The target was the Swi5-dependent recombination DNA repair protein 1 homolog from the lancelet Branchiostoma floridae, or possibly one domain of it. Its binding site was a long, mostly helical surface, with hydrophobic side chains running between charged and polar ones.

Target sequence: MQKMQPQKVEGDSIKYSTATTIDPCAYHKTMNKAGTQDTQTCMRKQEIGDLLAEKQKLQDVIDQNEEKLRRLNLIKHHKADLSKLQQLIVKWQQVSQQVLLQLQERAPADQRPTLGQLMDHMGIDENILQLDREQDCFN

The starting design was a 92-residue minibinder: MSDEEEEEIEELERKKDGLSKDAIDRIMRSLDKEFEEAEKRAKRQIRKRAKKGDDDPEDDDDVVPILVDKLVDLKPLKRLLVYLKDVLIALD

Co-folded model of the target and the binder:
Amino acid sequence: MQKMQPQKVEGDSIKYSTATTIDPCAYHKTMNKAGTQDTQTCMRKQEIGDLLAEKQKLQDVIDQNEEKLRRLNLIKHHKADLSKLQQLIVKWQQVSQQVLLQLQERAPADQRPTLGQLMDHMGIDENILQLDREQDCFN
Amino acid sequence: MSDEEEEEIEELERKKDGLSKDAIDRIMRSLDKEFEEAEKRAKRQIRKRAKKGDDDPEDDDDVVPILVDKLVDLKPLKRLLVYLKDVLIALD
């Protein structure tokens, strides 16, 4: 039943709206004790409470979606900053790679170390510069 | 700024001999300026996010943690290039 009772929507004052089913609310209530009407009134009150709970659920979904849209717009603004930092990282990597290649070329040709040997002697993590040891090059 | 442009032109003229110490130092200064500006913008965004308290840790779409990670990754690269420049100078 898609108009499920409160299971999904008893969030706000639900326990009190449904609890009046046989409530002989003894003192302030004064009339309308027709058994058939009591049943219809109870069902109508429960139906109204269910609709209010559904409205609140829909409002919560709307609020969540608006928050997600706001975050996506913030991500769009920050994407340029992220791209700039990534470009700077690549530029630093490229210059470091060129210096290492220049150091390799200054060694005598018959004693020229590989890039991996150079980086190992200098204590440089190969993953920082994306070294390919087998091909002796940078990726 | 104007000083950096002149050094870039001199670096291009020396391409055949590889990167000189001066060209490396000039490139490092230019990159440091760009990095400092990007770092300030990223840190400003981190502070703005913390003040609003809108951070949702279950939603990893947030760019701010990615910016922080990139700043952390960049520090070892900057140290590496300073070290490599010093080695190149010592070989002269």
């Amino acid at each position: 039943m898609q108009k499920m009772q409160p299971q999904k929507v008893e969030g706000d004052s639900i326990k009190y709206s449904t609890a009046t089913t046989i409530d002989p609310c003894a003192y302030h209530k004064t009339m309308n004790k027709a058994g058939t009407q009591d049943t219809q009134t109870c069902m109508r009150k429960q139906e109204i409470g269910d609709l209010l709970a559904e409205k609140q659920k829909l409002q919560d979904v709307i609020d969540q979606n608006e928050e997600k849209l706001r975050r996506l717009n913030l991500i769009k603004h920050h994407k340029a900053d992220l791209s700039k930092l990534q470009q700077l990282i690549v530029k630093w990597q490229q210059v470091s790679q060129q210096v290492l290649l220049q150091l390799q070329e200054r060694a005598p040709a018959d004693q020229r170390p590989t890039l991996g040997q150079l980086m190992d002697h200098m204590g440089i993590d190969e993953n920082i510069l994306q070294l390919d040891r087998e091909q002796d090059c940078f990726n | 700024m104007s000083d950096e442009e002149e050094e870039e032109i001199e670096e291009l003229e020396r391409k055949k001999d590889g990167l000189s110490k001066d060209a490396i130092d000039r490139i490092m200064r230019s990159l440091d300026k760009e990095f400092e500006e990007a770092e300030k913008r990223a840190k400003r965004q981190i502070r703005k996010r913390a003040k609003k308290g809108d951070d949702d840790p279950e939603d990893d779409d947030d760019v701010v943690p990615i910016l922080v990670d990139k700043l952390v990754d960049l520090k070892p690269l900057k140290r590496l290039l300073v070290y490599l420049k010093d080695v190149l100078i010592a070989l002269d």

The binder's second and third helices lay along the target, from around target R71 past W92 to R106. Each candidate added mutations to the incumbent, the best design so far, and was compared with it. All structures and changes in binding came from computation, with nothing measured.

The first candidate combined D32V and L81Y, and the modelled interface deteriorated. Binder D32 had rested against target W92, while binder L81 had nestled among target W92, V95 and S96. The variant had no reliable placement on the target. Tyrosine may have been too bulky or polar there, though D32V could share the blame.

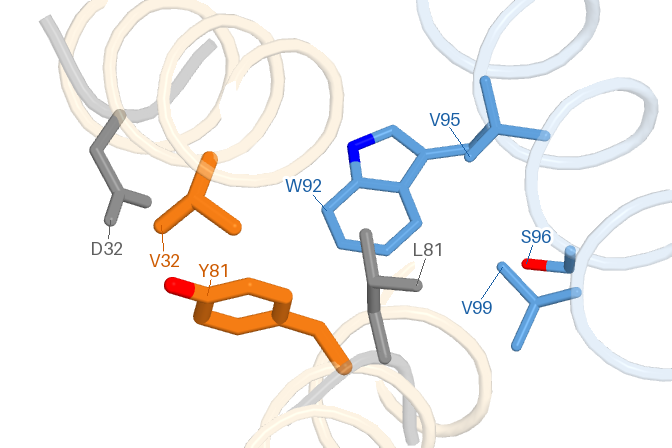
Binder mutations L81Y and D32V beside target W92, V95, S96 and V99, with old side chains in gray, new ones in orange and target residues in blue. Each close-up shows one of several predicted models, with close polar atoms joined by dashes; the text counts only contacts that most of the models share.

With K52F and L74I, the modelled interface improved greatly. Neither lysine nor phenylalanine at binder position 52 made lasting contact in this comparison. At binder position 74, leucine had touched target I89, and isoleucine reached W92 as well. Its branch near the backbone may have suited this hydrophobic patch, although neither mutation was tested alone. Both were carried forward.

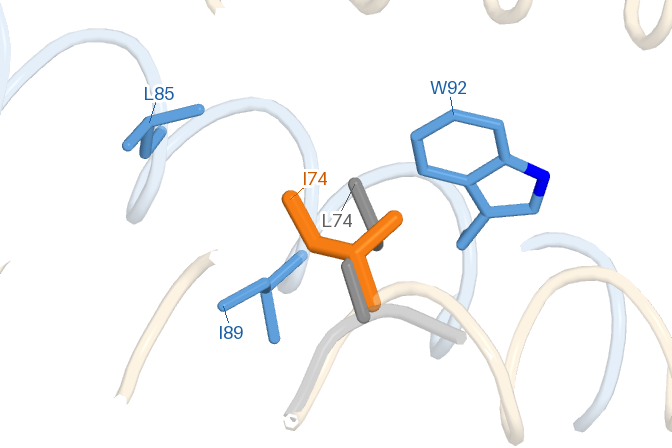
Binder L74I with target L85, I89 and W92.

The pairing of L31H and D92E was inferior by the score. Binder L31 had lain against target K91 and W92, whereas histidine met target L88 instead. Binder D92 had formed a salt bridge with target R106, which the longer glutamate failed to keep despite having the same charge. Either loss could have mattered.

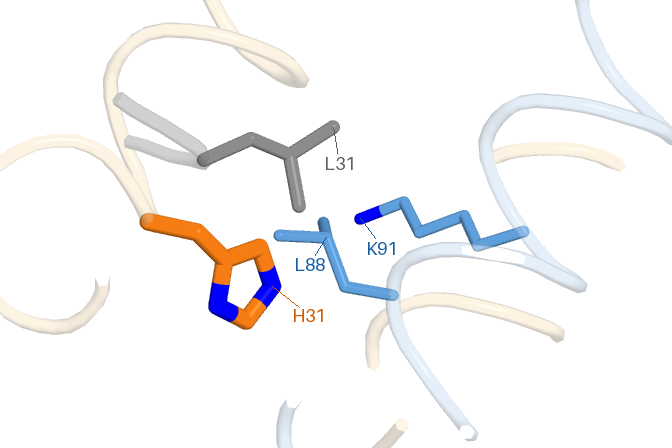
Binder L31H near target L88 and K91, with the old binder laid onto the new pose.

F35I, on its own, made the modelled interface deteriorate sharply. The binder's phenylalanine had touched target L85 and W92, and with isoleucine no dependable complex emerged. A broad aromatic ring probably filled space that the shorter, branched side chain could not.

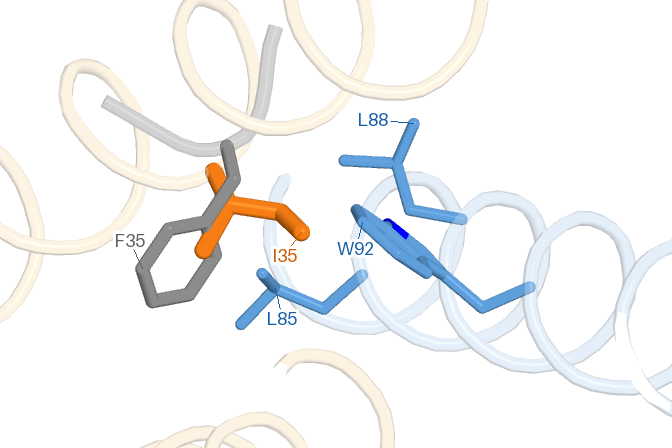
Binder F35I with target L85, L88 and W92.

Next came L31V with Y83H, a candidate far inferior by the score. Binder L31 had contacted target K91 and W92, and binder Y83 had leaned on target M122. The variant's position was uncertain, so its contacts could not be read. Both replacements were smaller and may have left hydrophobic surface uncovered.

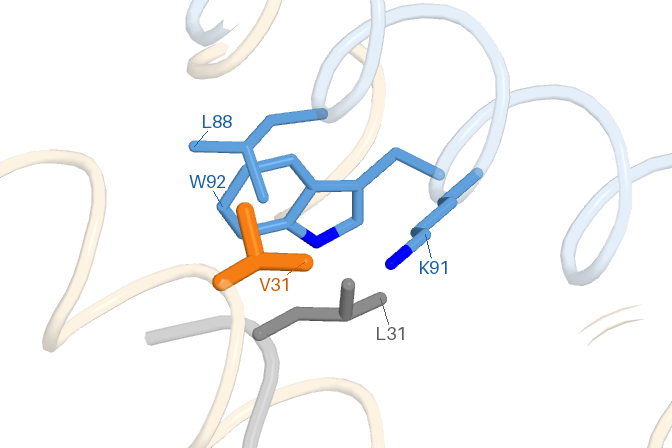
Binder L31V near target L88, K91 and W92, with the variant laid onto the earlier design's pose.

When I74M and L91I were introduced, the modelled interface deteriorated. Methionine at binder position 74 still met target I89 and W92, and binder residue 91 only grazed target L103 and R106, before and after. The contacts did not explain the decline, though a flexible methionine might cost more to hold in place than isoleucine.

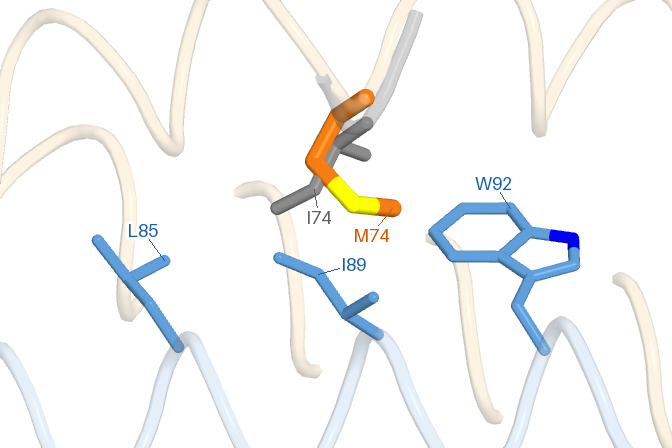
Binder I74M with target L85, I89 and W92.

The single mutation V63L proved superior by the score. Valine and leucine at this position on the binder's third helix both touched target H78 and K79. Elsewhere, binder F35 gained contact with target L88, and binder Q45 lost a hydrogen bond to target D81. Leucine's extra reach may have made a snugger fit, and it is also generally more comfortable in a helix. This candidate became the incumbent.

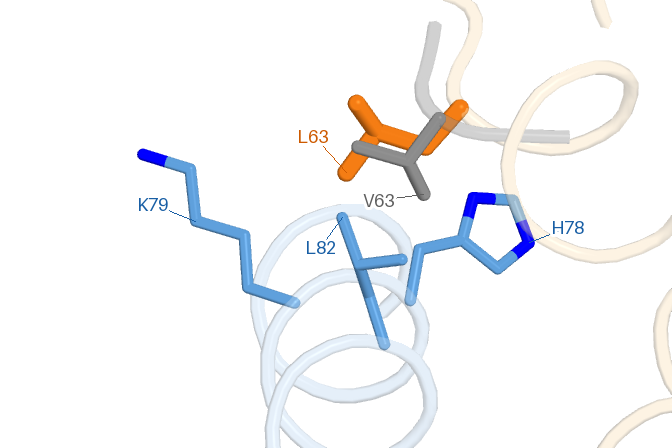
Binder V63L with target H78, K79 and L82.

L81K brought a steep deterioration in the modelled interface. The binder's leucine had sat against target W92 and V95, and the lysine variant could not be placed with any certainty. The likely problem was burying a charge among nonpolar side chains.

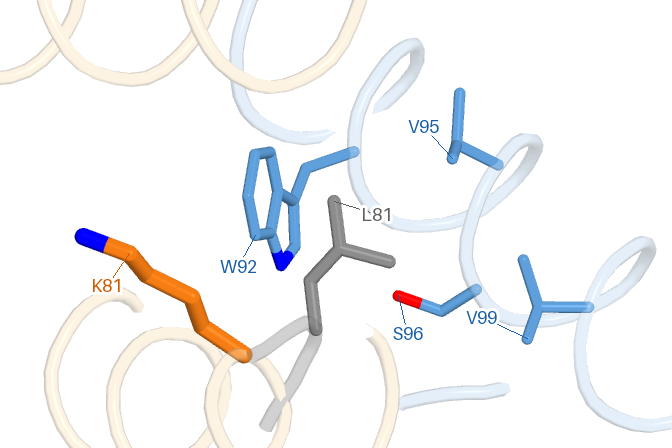
Binder L81K with target W92, V95, S96 and V99.

A candidate carrying A42M and L84F came out far inferior by the score. Binder A42 had only skimmed target D81 and L85, while methionine pressed against D81 and L82. Binder L84 had fitted among target S96, V99, L100 and M122, but phenylalanine met V99, Q102 and L103. The binder shifted, and its F35 lost target W92. Added bulk at either position may have pushed the helices out of place.

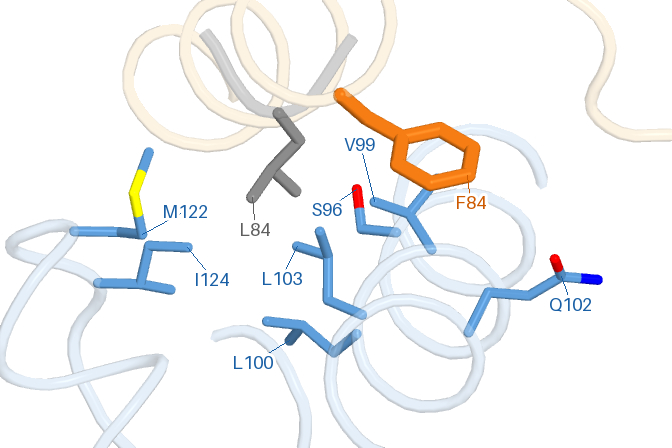
Binder L84F with target S96, V99, L100, Q102, L103, M122 and I124.

Under D17N and L71K, the modelled interface deteriorated. Binder residue 17, in a loop, brushed target Q102 in either form. Binder L71 had touched target L85, whereas lysine found no stable partner. That lost hydrophobic contact was a plausible cause, though contacts from the binder's first helix to target K91 and Q98 also disappeared.

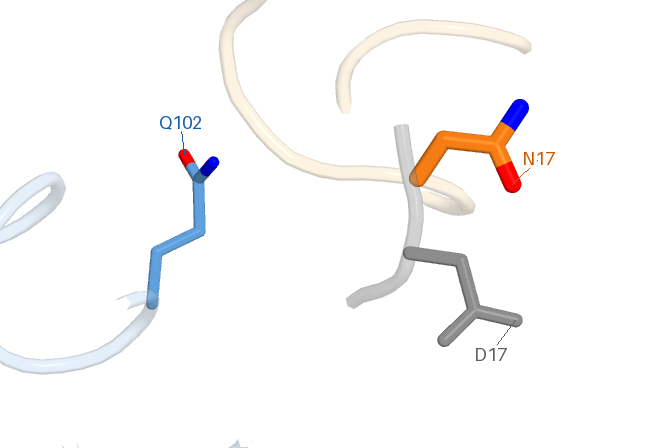
Binder D17N beside target Q102.

L67A together with Y83F was markedly inferior by the score. Binder L67 had spanned target H78, D81 and L82, and binder Y83 had met target M122. No convincing arrangement was found for the variant. Alanine removed most of a well-connected side chain while phenylalanine dropped only a hydroxyl, making L67A the likelier, but unproven, cause.

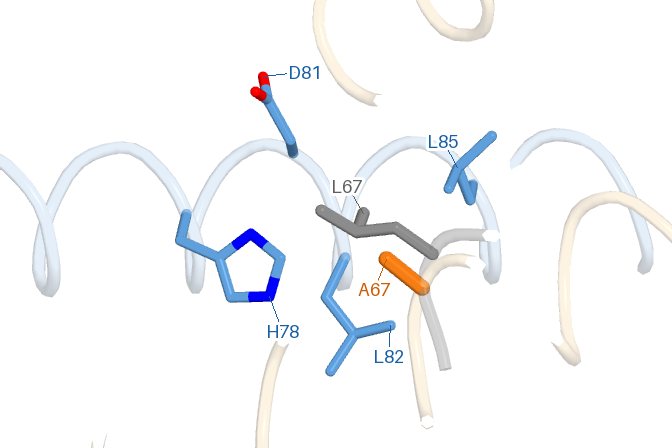
Binder L67A with target H78, D81, L82 and L85.

The modelled interface deteriorated heavily with I66A and L84A. Binder position 66 lost its hold on target L82. Binder position 84 gave up target S96, V99, L100 and M122, touching only L103. Alanine was probably too short to cover these surfaces, although the two effects could not be separated.

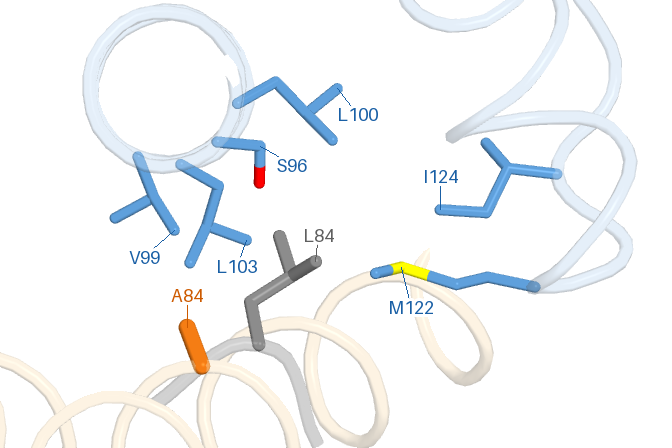
Binder L84A with target S96, V99, L100, L103, M122 and I124.

K78M alone gave a candidate far inferior by the score. Both lysine and methionine on the binder lay against target W92, so the local contacts did not account for the drop. Lysine's positive charge may have interacted favorably with the aromatic ring or the surrounding solvent. Farther away, binder F35 lost target L88 and binder L80 lost target I128.

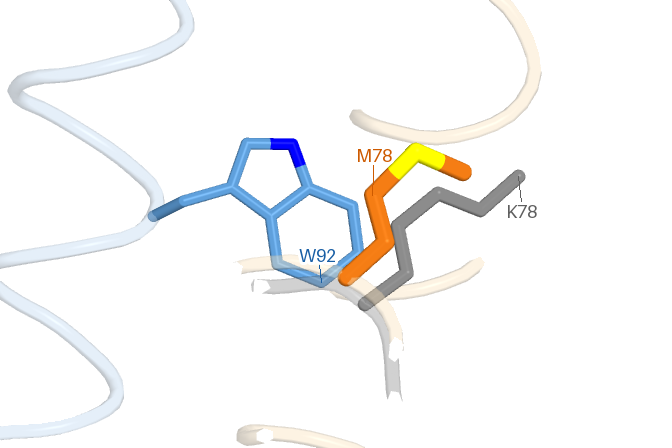
Binder K78M beside target W92.

Combining I9N with L81D caused the modelled interface to deteriorate severely. Binder I9 had touched target K91 and V95, and binder L81 had touched target W92 and V95. The variant lacked a credible bound position. I9N may have contributed, but tyrosine, lysine and aspartate at binder position 81 had now all accompanied this result, suggesting a preference for a medium-sized, nonpolar side chain.

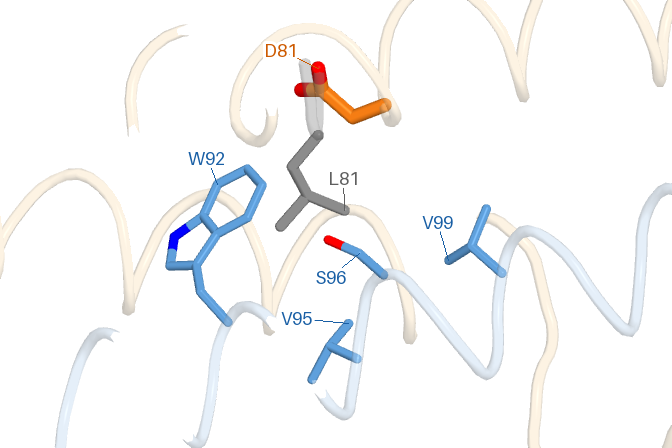
Binder L81D with target W92, V95, S96 and V99.

For A42S with L88I, the result was much inferior by the score. Serine at binder position 42 stayed marginal, just skimming target D81. Binder L88 had reached target V99, L103 and R106, and isoleucine kept the hydrophobic partners but lost R106. Nearby, binder L84 lost target M122. The altered branching may have disturbed this end of the helix, though an effect of serine was not excluded.

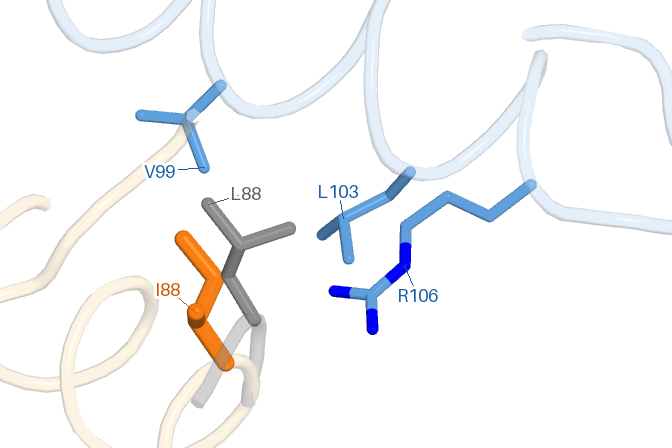
Binder L88I with target V99, L103 and R106.

With Q45G and P76I, the modelled interface improved. Binder Q45 had touched and hydrogen-bonded to target H78, while glycine made only glancing contact with target L74 and H78. Binder residue 76 remained at the fringe of target I128. These contacts offered no clear explanation. Replacing proline may have steadied the third helix, or removing glutamine may have let the second settle closer, as binder D32 now met target W92 and binder A42 met target D81. Both mutations were kept.

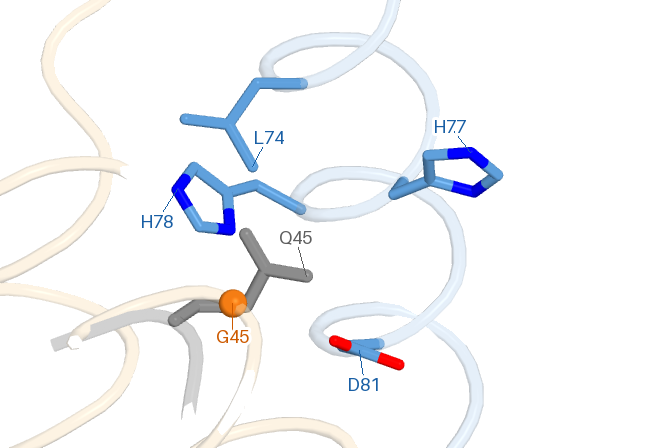
Binder Q45G with target L74, H77, H78 and D81.

The best design overall carried Q45G, K52F, V63L, L74I and P76I. It was far superior to the start by the score, and its interface was predicted with confidence. In this model, binder F52 had come to rest against target R70, R71 and L74.

Final sequence: MSDEEEEEIEELERKKDGLSKDAIDRIMRSLDKEFEEAEKRAKRGIRKRAKFGDDDPEDDDDLVPILVDKLVDIKILKRLLVYLKDVLIALD

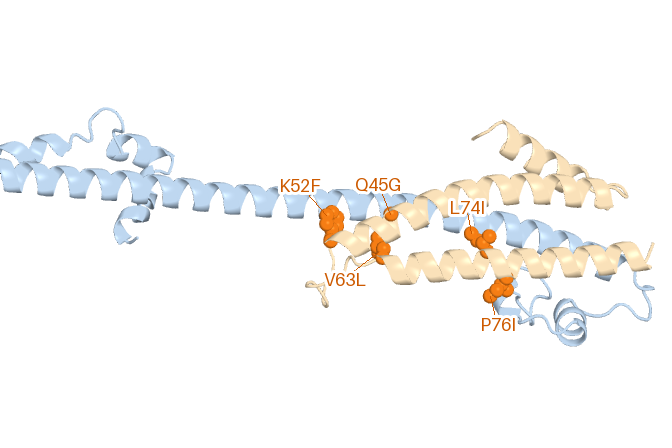
The whole final complex, with the target in pale blue, the binder in pale orange and side chains that differ from the start as orange spheres.

For this target, the predictions favored a long, closely fitted hydrophobic stripe on the binder's third helix. At one end, binder L63, I66 and L67 covered the surface around target H78 and L82. In the middle, binder L71, I74, L77 and L81 followed target L85, I89, W92 and V95. At the other end, binder L80, Y83, L84, V87 and L88 met the region around target V99, L103, M122 and I128. The second helix added binder L31 and F35 near target L88 and W92, while binder E5, E34 and D92 supplied acidic partners for target K84, K91 and R106.

The clearest predicted preferences came from single mutations: in the binder, phenylalanine over isoleucine at 35, leucine over valine at 63, lysine over methionine at 78 and leucine over lysine at 81. Paired mutations pointed more tentatively to isoleucine at binder position 74 and leucine at 31, 67, 84 and 88. The models argued against placing charge within the stripe, trimming its side chains to alanine or crowding it with larger rings. Above all, they favored matching the shape of each patch, since even swaps between hydrophobic residues could weaken predicted binding.